An asparagine sits near the start of a helix on H/ACA ribonucleoprotein complex subunit 2, with charged residues just beyond it and a leucine-rich helix alongside. That surface is the target for a nanobody, which we follow here mutant by mutant. The structures are computer models, and every effect on binding is a prediction from scoring them, not a measurement.

Target: MTVTEKEINPKAYPLASDELTNTILGTVQQAHSYKQLRKGANEATKGLSRGIAELIVLAADAEPLEILLHLPLLCEDKNVPYVFVKSKVALGRSCGVTRPVIACCIISREGSALNPQIAELKNSIEAMLI

Starting nanobody: EVQLVESGGGVVQPGGSLRLSCAASGFLSEDMVMSWVRQAPGKGPEWVSSILMDGSIILYADSVKGRFTISRDNSKNTLYLQMNSLRPEDTALYYCARDADEDDDDYSEGGFVHSSQGTLVTVSS

The two are predicted to dock like this:
């Protein structure tokens, strides 16, 4: 890589590996297509408060990052998995928008074709923490 | 659509106090997060404080802990920042902000929806 990578804020924990990031972004894109995606930190907060959030994805290059840090606390309180990816631009593309997205929420839907994929992704995220 | 108007800035001496207000013209739900962000001349935005509007989560930057207090009055759709023991390094343009809803086009730039005006705080002898 010919470009110096910017230092990742240590508060962006847990940070997905490059391989897991590809799986996360693919799952986000599918959730968008199935209308199971809510975009934005406020929408993620609402999803957690209302009990419909399955997974929260955050961007580590949000500036300032601290505007997102209530989300990990709320996720821990609600027992919902969360994970950081490196790039808000990449997350935005996976969300189906042309602008960066700093946070999004995959919401639950009974009977969804995505349920096995979401469950597998949650397991992968939990394995990172061990 | 929520519009935000900041007020309460001014010029104070070191050690002084100011109380900033942020009035919202639209609905703010209790499951929404509001933040204060400041920007000194020639510098990038610096996060100051956040509050979940139901009051359950309050966060501060290390640089302001113990001196600044964020609060809200949901009946008036108003956010406050009480700033005590002010220092010259607190000089900045202060904004209140919320993150974008799904329908907003402000997903970028940290995901804030904020007033373009802000309120200026100058701390000097």
């Amino acid at each position: 890589m010919t470009v110096t990578e910017k230092e990742i804020n240590p508060k962006a924990y847990p940070l997905a590996s490059d391989e897991l990031t590809n799986t996360i972004l693919g799952t986000v894109q599918q959730a968008h297509s199935y209308k199971q995606l809510r975009k934005g930190a406020n929408e993620a907060t609402k999803g957690l408060s209302r009990g419909i959030a399955e997974l929260i994805v955050l961007a580590a290059d949000a500036e300032p990052l601290e505007i997102l840090l209530h989300l990990p606390l709320l996720c821990e309180d609600k027992n919902v998995p969360y994970v950081f990816v490196k790039s808000k631009v990449a997350l935005g593309r996976s969300c189906g928008v042309t602008r960066p997205v700093i946070a999004c929420c995959i919401i639950s839907r009974e009977g969804s074709a995505l349920n096995p994929q979401i469950a597998e992704l949650k397991n992968s995220i939990e394995a990172m923490l061990i | 659509e929520v519009q935000l108007v900041e007020s309460g800035g001014g010029v104070v001496q070191p050690g002084g106090s100011l109380r900033l207000s942020c009035a919202a013209s639209g609905f703010l739900s209790e499951d929404m997060v509001m933040s204060w962000v400041r920007q000194a001349p020639g510098k990038g935005p610096e996060w100051v404080s956040s509050i979940l509007m139901d009051g359950s989560i309050i966060l501060y930057a290390d640089s302001v802990k113990g001196r600044f207090t964020i609060s809200r009055d949901n009946s008036k759709n108003t956010l406050y920042l009480q700033m005590n023991s002010l220092r010259p390094e607190d000089t900045a343009l202060y904004y209140c902000a919320r993150d974008a809803d799904e329908d907003d086009d402000d997903y970028s730039e940290g995901g804030f929806v904020h007033s373009s005006q802000g309120t200026l705080v100058t701390v000097s002898s």

Numbering runs sequentially along each chain, without an antibody scheme. At the outset, binder Val33 and Asp99 hydrogen-bond to that asparagine, target Asn42, while binder Ile57 and Leu59 rest against target His70. Each mutant is built on the current lead, initially this design, and compared with it.

Problem: What does E102D, in the binder's CDR3 loop, do?

Solution: It scores about level with the start and is not kept. Glu102 lies against target Arg38 and the like-charged Glu43, whereas the shorter aspartate has no lasting partner. Lost packing may offset reduced repulsion.

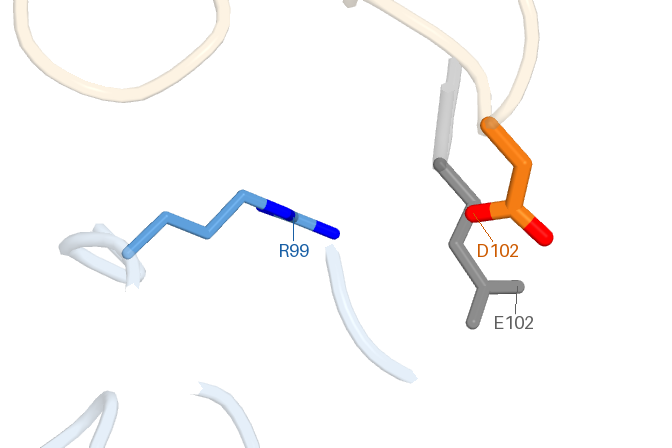
E102D near target Arg99, with the old side chain gray, the new one orange and target residues blue. Only one of the repeated predictions is pictured each time, with dashes for its possible hydrogen bonds; the description keeps to bonds found in a majority of the models.

Problem: How does I57V/D99L/E102D/D106P fare?

Solution: It scores far above the start and becomes the current lead. Leu99 gives up the aspartate's hydrogen bonds but stays against target Ala41 and Asn42 and reaches Ile67, plausibly a better match for this partly nonpolar spot. As the pose shifts, Val57 in CDR2 adds target Leu73 and Leu74. Binder Asp102 sits near target Glu43, and Pro106 makes no stable contact. No single substitution can take the credit.

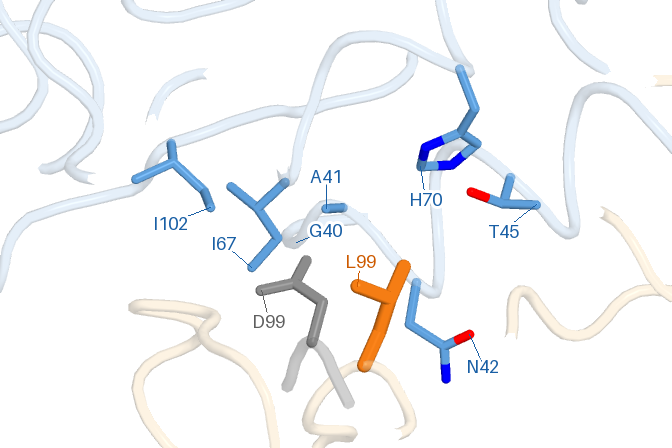
D99L among target Ala41, Asn42 and Ile67.

Problem: What about M32Q, in CDR1?

Solution: This mutant comes out ahead in the prediction and is carried forward. Met32 has no regular partner and Gln32 only grazes target Asn42, so the benefit may be indirect. The binder resettles, its Val33 backbone regaining a bond to Asn42 and its Asp31 pairing with target Lys46, though CDR2 loses some packing.

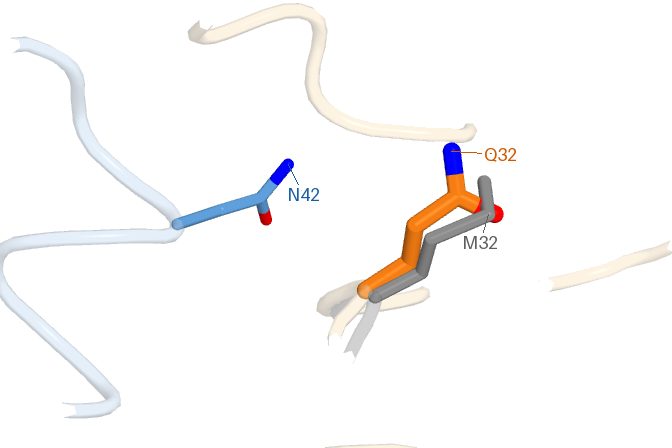
M32Q beside target Asn42.

Problem: What happens next door with V33L?

Solution: The mutant is far inferior by the score. Leucine keeps the backbone bond to target Asn42 and the contact with His70, but loses Thr45. Binder Leu99 and Asp101 also lose bonds to Asn42, suggesting that the extra bulk disturbs its neighbors.

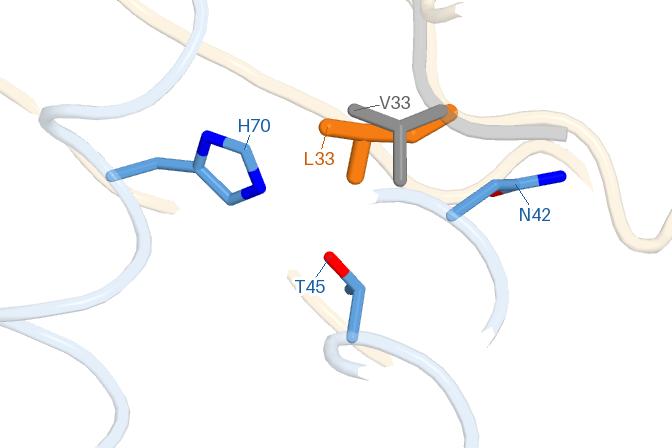
V33L with target Asn42, Thr45 and His70.

Problem: Where does V57Y/L59A/G110K/F112Y land?

Solution: It scores below the current lead. Ala59 loses leucine's hold on target His70 and Leu74, a likely cost. Both tyrosines keep their predecessors' partners, and Lys110 merely brushes target Glu63 and Ile67.

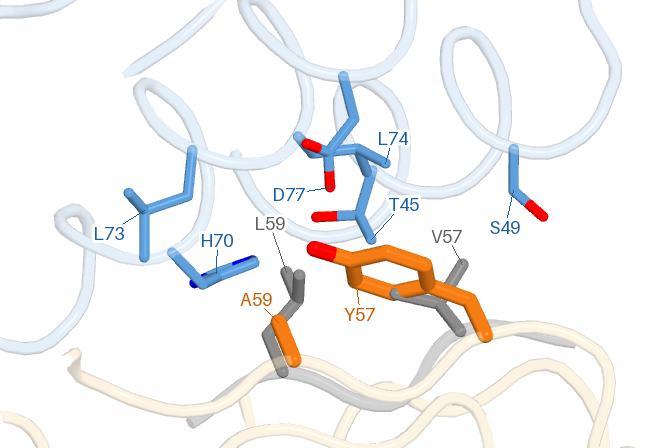
V57Y/L59A facing target His70, Leu73 and Leu74.

Problem: What if Q32M/V57I/L99D/D102E restores four starting residues?

Solution: The mutant comes out far behind in the prediction. Met32 meets target Asn42, Ile57 regains target His70, and Glu102 approaches the like charge of target Glu43. In the shifted pose, Asp99 bonds to the target backbone but leaves Ile67. Those bonds may not repay the cost of taking a charge out of water.

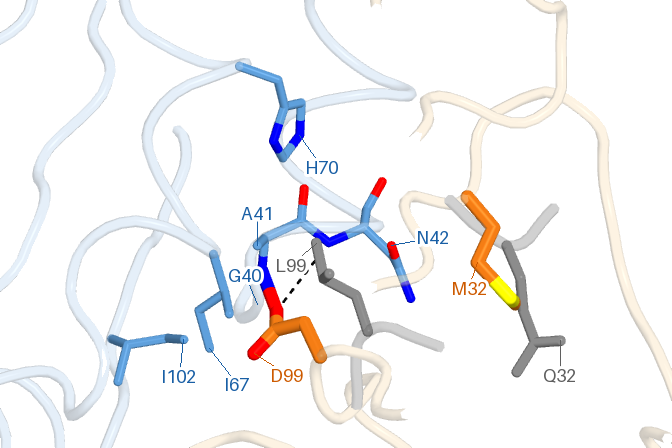
L99D/Q32M around target Ala41, Asn42 and Ile67.

Problem: How does V57Y/L99I/D104P compare?

Solution: It scores far below the current lead. Ile99, branched closer to its backbone than leucine, misses target Ile67. Tyr57 only skims target Leu74, where valine packs, and Pro104 gains just a faint touch of target Arg99. Shape may matter as much as hydrophobicity.

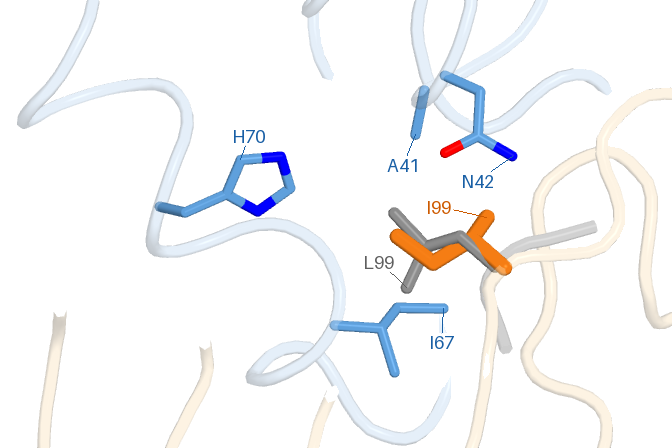
L99I with target Ala41, Asn42 and Ile67.

Problem: What comes of V33T/A100L/Y107D?

Solution: Superior by the score, it becomes the current lead. Threonine is about valine's size and keeps the contact with target Thr45, while its hydroxyl adds a hydrogen bond to Asn42. Leu100 lightly touches the target around Ala41, and binder position 107 remains without a partner. Elsewhere, binder Asp101 takes over from Asp31 in a salt bridge to target Lys46. The hydroxyl is an appealing explanation, but it is not tested alone.

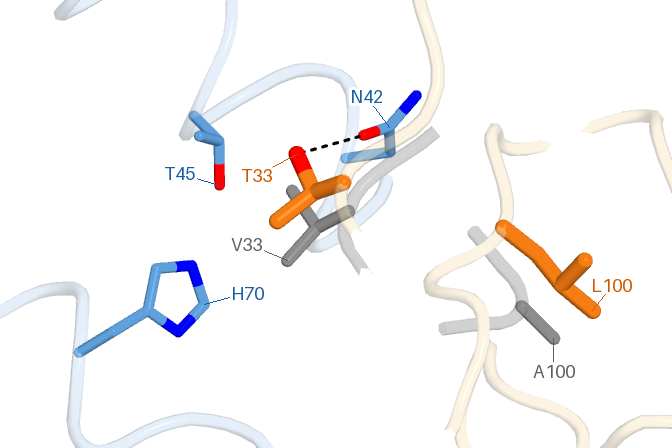
V33T/A100L near target Asn42 and Thr45.

Problem: What is the effect of D103E?

Solution: The prediction is essentially unchanged, and the current lead stays. Neither acid engages the target consistently from this CDR3 position.

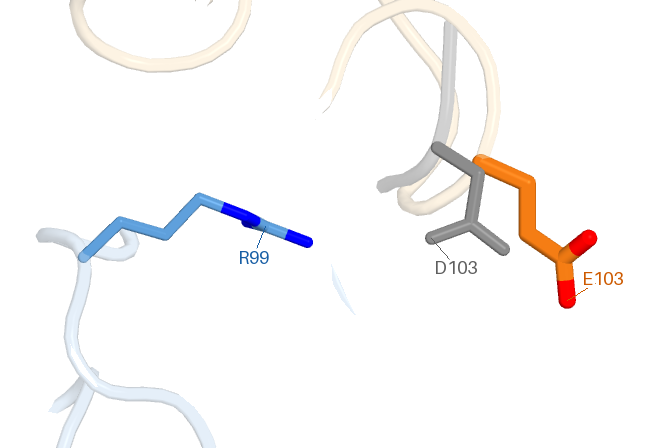
D103E near target Arg99.

Problem: How does D31E/Q32R/D102G/G110A perform?

Solution: By the score, it is far inferior. Glu31 loses the aspartate's salt bridge to target Arg50, and Gly102 keeps its backbone bonds but cannot pair with target Lys39 and Arg99. Binder positions 32 and 110 remain marginal contacts, so the lost charge pairs are the likeliest cause.

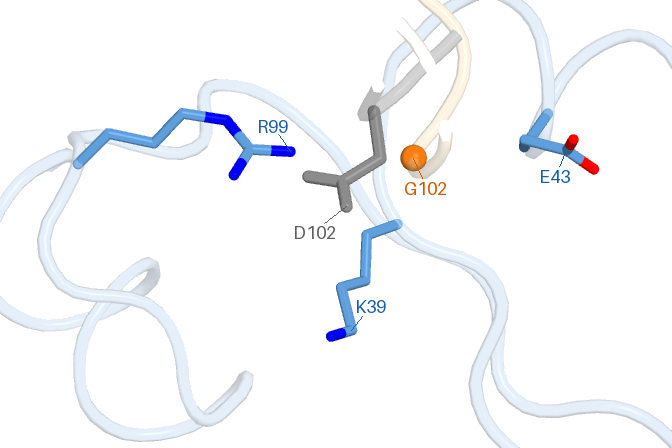
D102G with target Lys39, Glu43 and Arg99.

Problem: And S50V/L52M/L99Y/D102E?

Solution: It comes out behind in the prediction. Val50 keeps target His70, Met52 settles against target Thr45, Lys46 and Ser49, and Tyr99 adds a bond to the backbone of target Ile67. Glu102, however, loses the salt bridges to target Lys39 and Arg99, which may outweigh the new contacts.

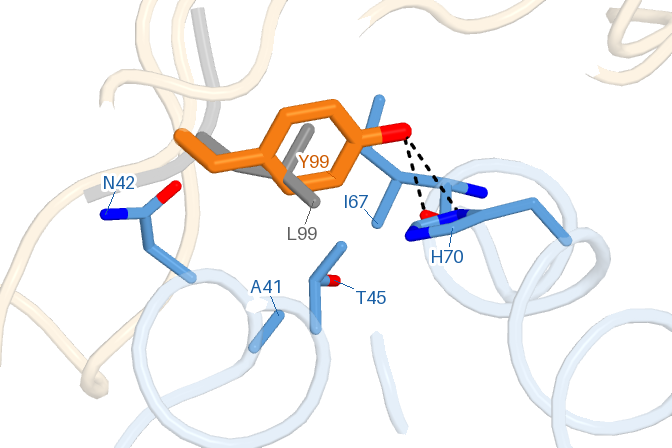
L99Y among target Asn42, Ile67 and His70.

Problem: What does T33S/S35D/D101G/G110D do?

Solution: This mutant scores below the current lead. The pose shifts, and Asp110 gains bonds to the target backbone at Ala41, Ile102 and Ala103. But Ser33 lets go of target Asn42 and Thr45, and Gly101 forfeits the salt bridge to target Lys46, apparently a poor trade. Asp35, like serine, only grazes target Ile67.

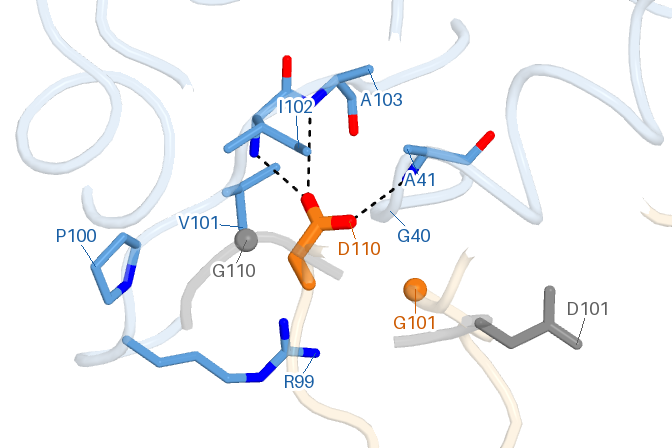
D101G/G110D with target Ala41, Ile102 and Ala103.

Problem: How does L59T/D101H/D102W turn out?

Solution: It falls far behind in the prediction. Trp102 spreads over target Lys39, Val97, Arg99 and Val101, but the salt bridges of both replaced aspartates disappear. Thr59 also surrenders most of leucine's contact with target His70 and Leu74. The new aromatic surface seems unable to cover these losses.

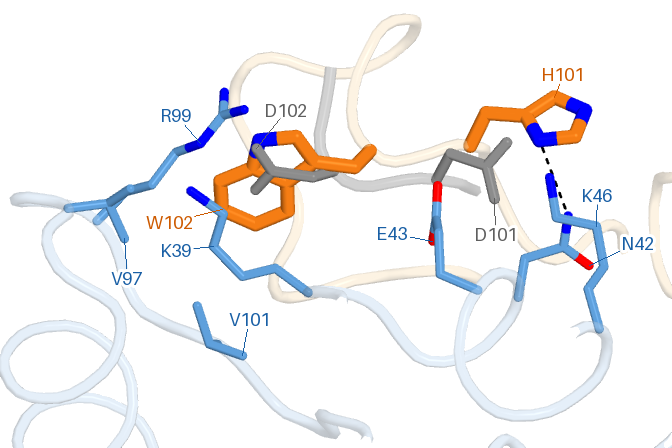
D102W/D101H near target Lys39, Lys46 and Arg99.

Problem: What follows from T33L/S35D/L100I?

Solution: The result scores far below the current lead. Leu33 loses the side-chain bond to target Asn42 and swaps Thr45 for His70. Asp35 stays a marginal contact, Ile100 drifts off the target, and binder Asp101 no longer pairs with target Lys46.

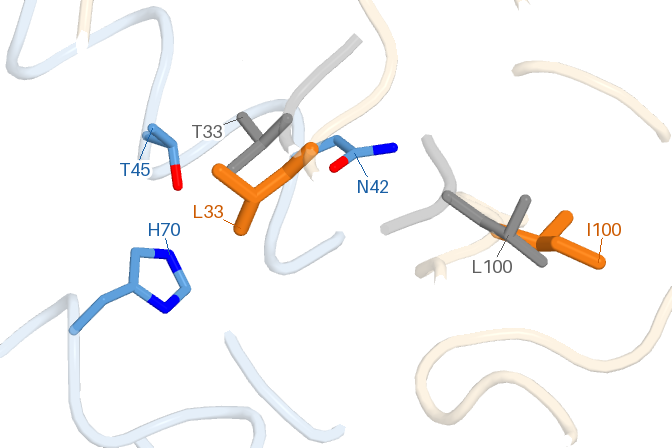
T33L/L100I with target Asn42, Thr45 and His70.

Problem: What does T33L do alone?

Solution: It too is far inferior by the score. The same local contacts go, along with binder Asp31's bond to target Asn42 and binder Asp102's bridge to target Lys39. Leucine also trails valine here, so size probably matters beyond the missing hydroxyl.

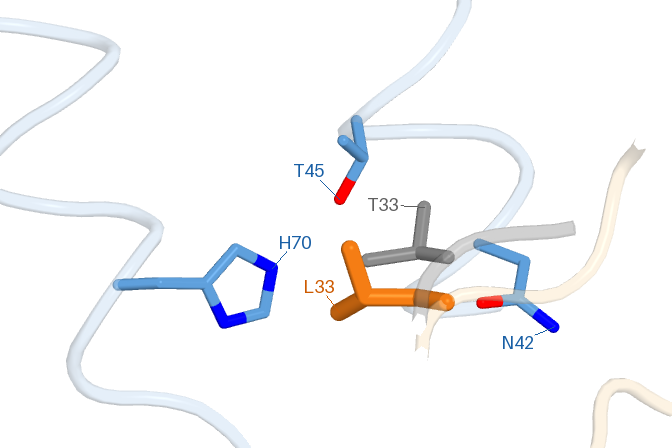
T33L beside target Asn42, Thr45 and His70.

Problem: How about V57H, in CDR2?

Solution: The prediction puts it far behind. Histidine keeps target Leu74 and bonds to Lys78, but leaves Ser49. Binder Asp31 meanwhile loses target Lys46 and Arg50, so a local gain seems to carry a cost in another loop.

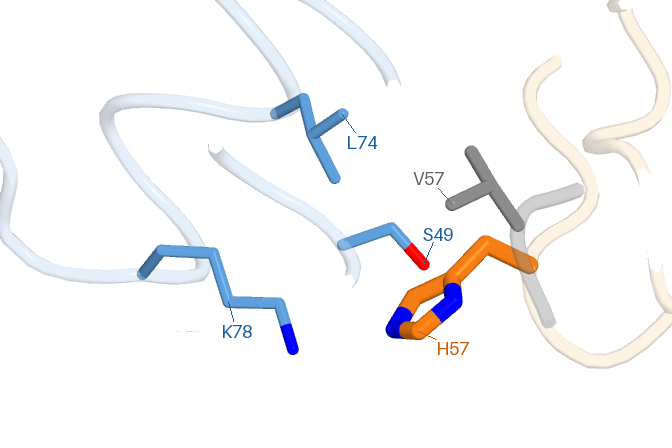
V57H with target Ser49, Leu74 and Lys78.

Problem: Where does D31W leave the design?

Solution: It scores far below the current lead. Tryptophan still leans on target Lys46, but the salt bridge to Arg50 and the backbone bond to Asn42 vanish as the pose moves. This basic patch appears to suit a small acid.

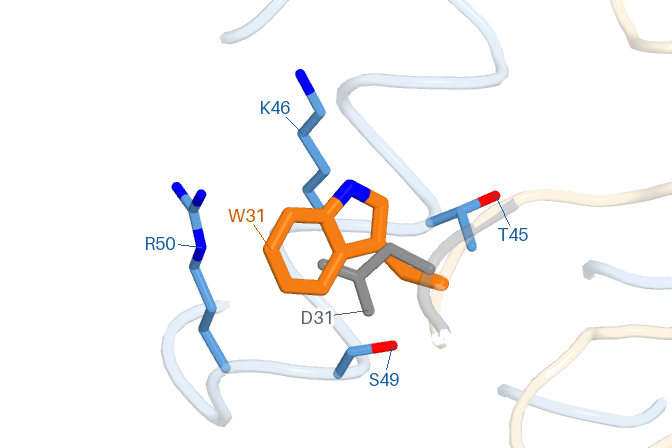
D31W near target Lys46 and Arg50.

Problem: What happens with S35R, just past CDR1?

Solution: The mutant comes out far behind in the prediction. Arginine presses on target Ile67, which serine hardly reaches, and bonds to its backbone. Yet the binder shifts and loses contacts with target Asn42, Thr45 and Pro64, suggesting too little room for a long side chain.

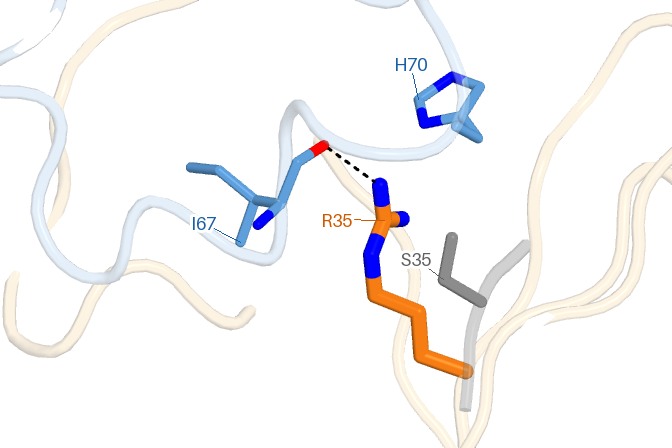
S35R beside target Ile67 and His70.

The best design overall carries M32Q/V33T/I57V/D99L/A100L/E102D/D106P/Y107D. It scores far above the start, and its interface is modelled with confidence.

Final nanobody: EVQLVESGGGVVQPGGSLRLSCAASGFLSEDQTMSWVRQAPGKGPEWVSSILMDGSVILYADSVKGRFTISRDNSKNTLYLQMNSLRPEDTALYYCARLLDDDDDPDSEGGFVHSSQGTLVTVSS

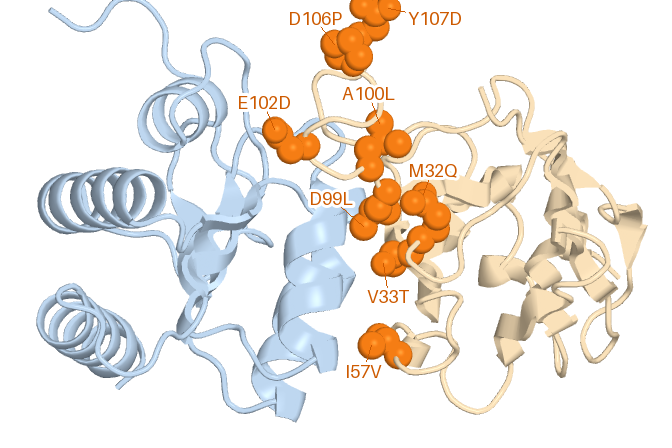
The final complex, with the target pale blue, the binder pale orange and side chains changed from the start as orange spheres.

The predictions favor a binder that surrounds target Asn42 with compact hydrogen-bonding residues: Asp31, Thr33 and Asp101. They also favor short acids opposite the target's bases, with binder Asp31 facing Arg50, Asp101 facing Lys46, and Asp102 facing Lys39 and Arg99. Glutamine is preferred to methionine at binder position 32, perhaps indirectly.

Along the target's more nonpolar helix, the favored arrangement puts binder Leu99 against Ile67, and binder Val57 and Leu59 against Leu74, supported by the unchanged Trp47 and Phe112. Several of these preferences rest on combined substitutions and remain inferences. The clearest things to avoid are bulky residues at binder positions 31, 33, 35 and 57, and, more tentatively, giving up a salt bridge for extra contact area.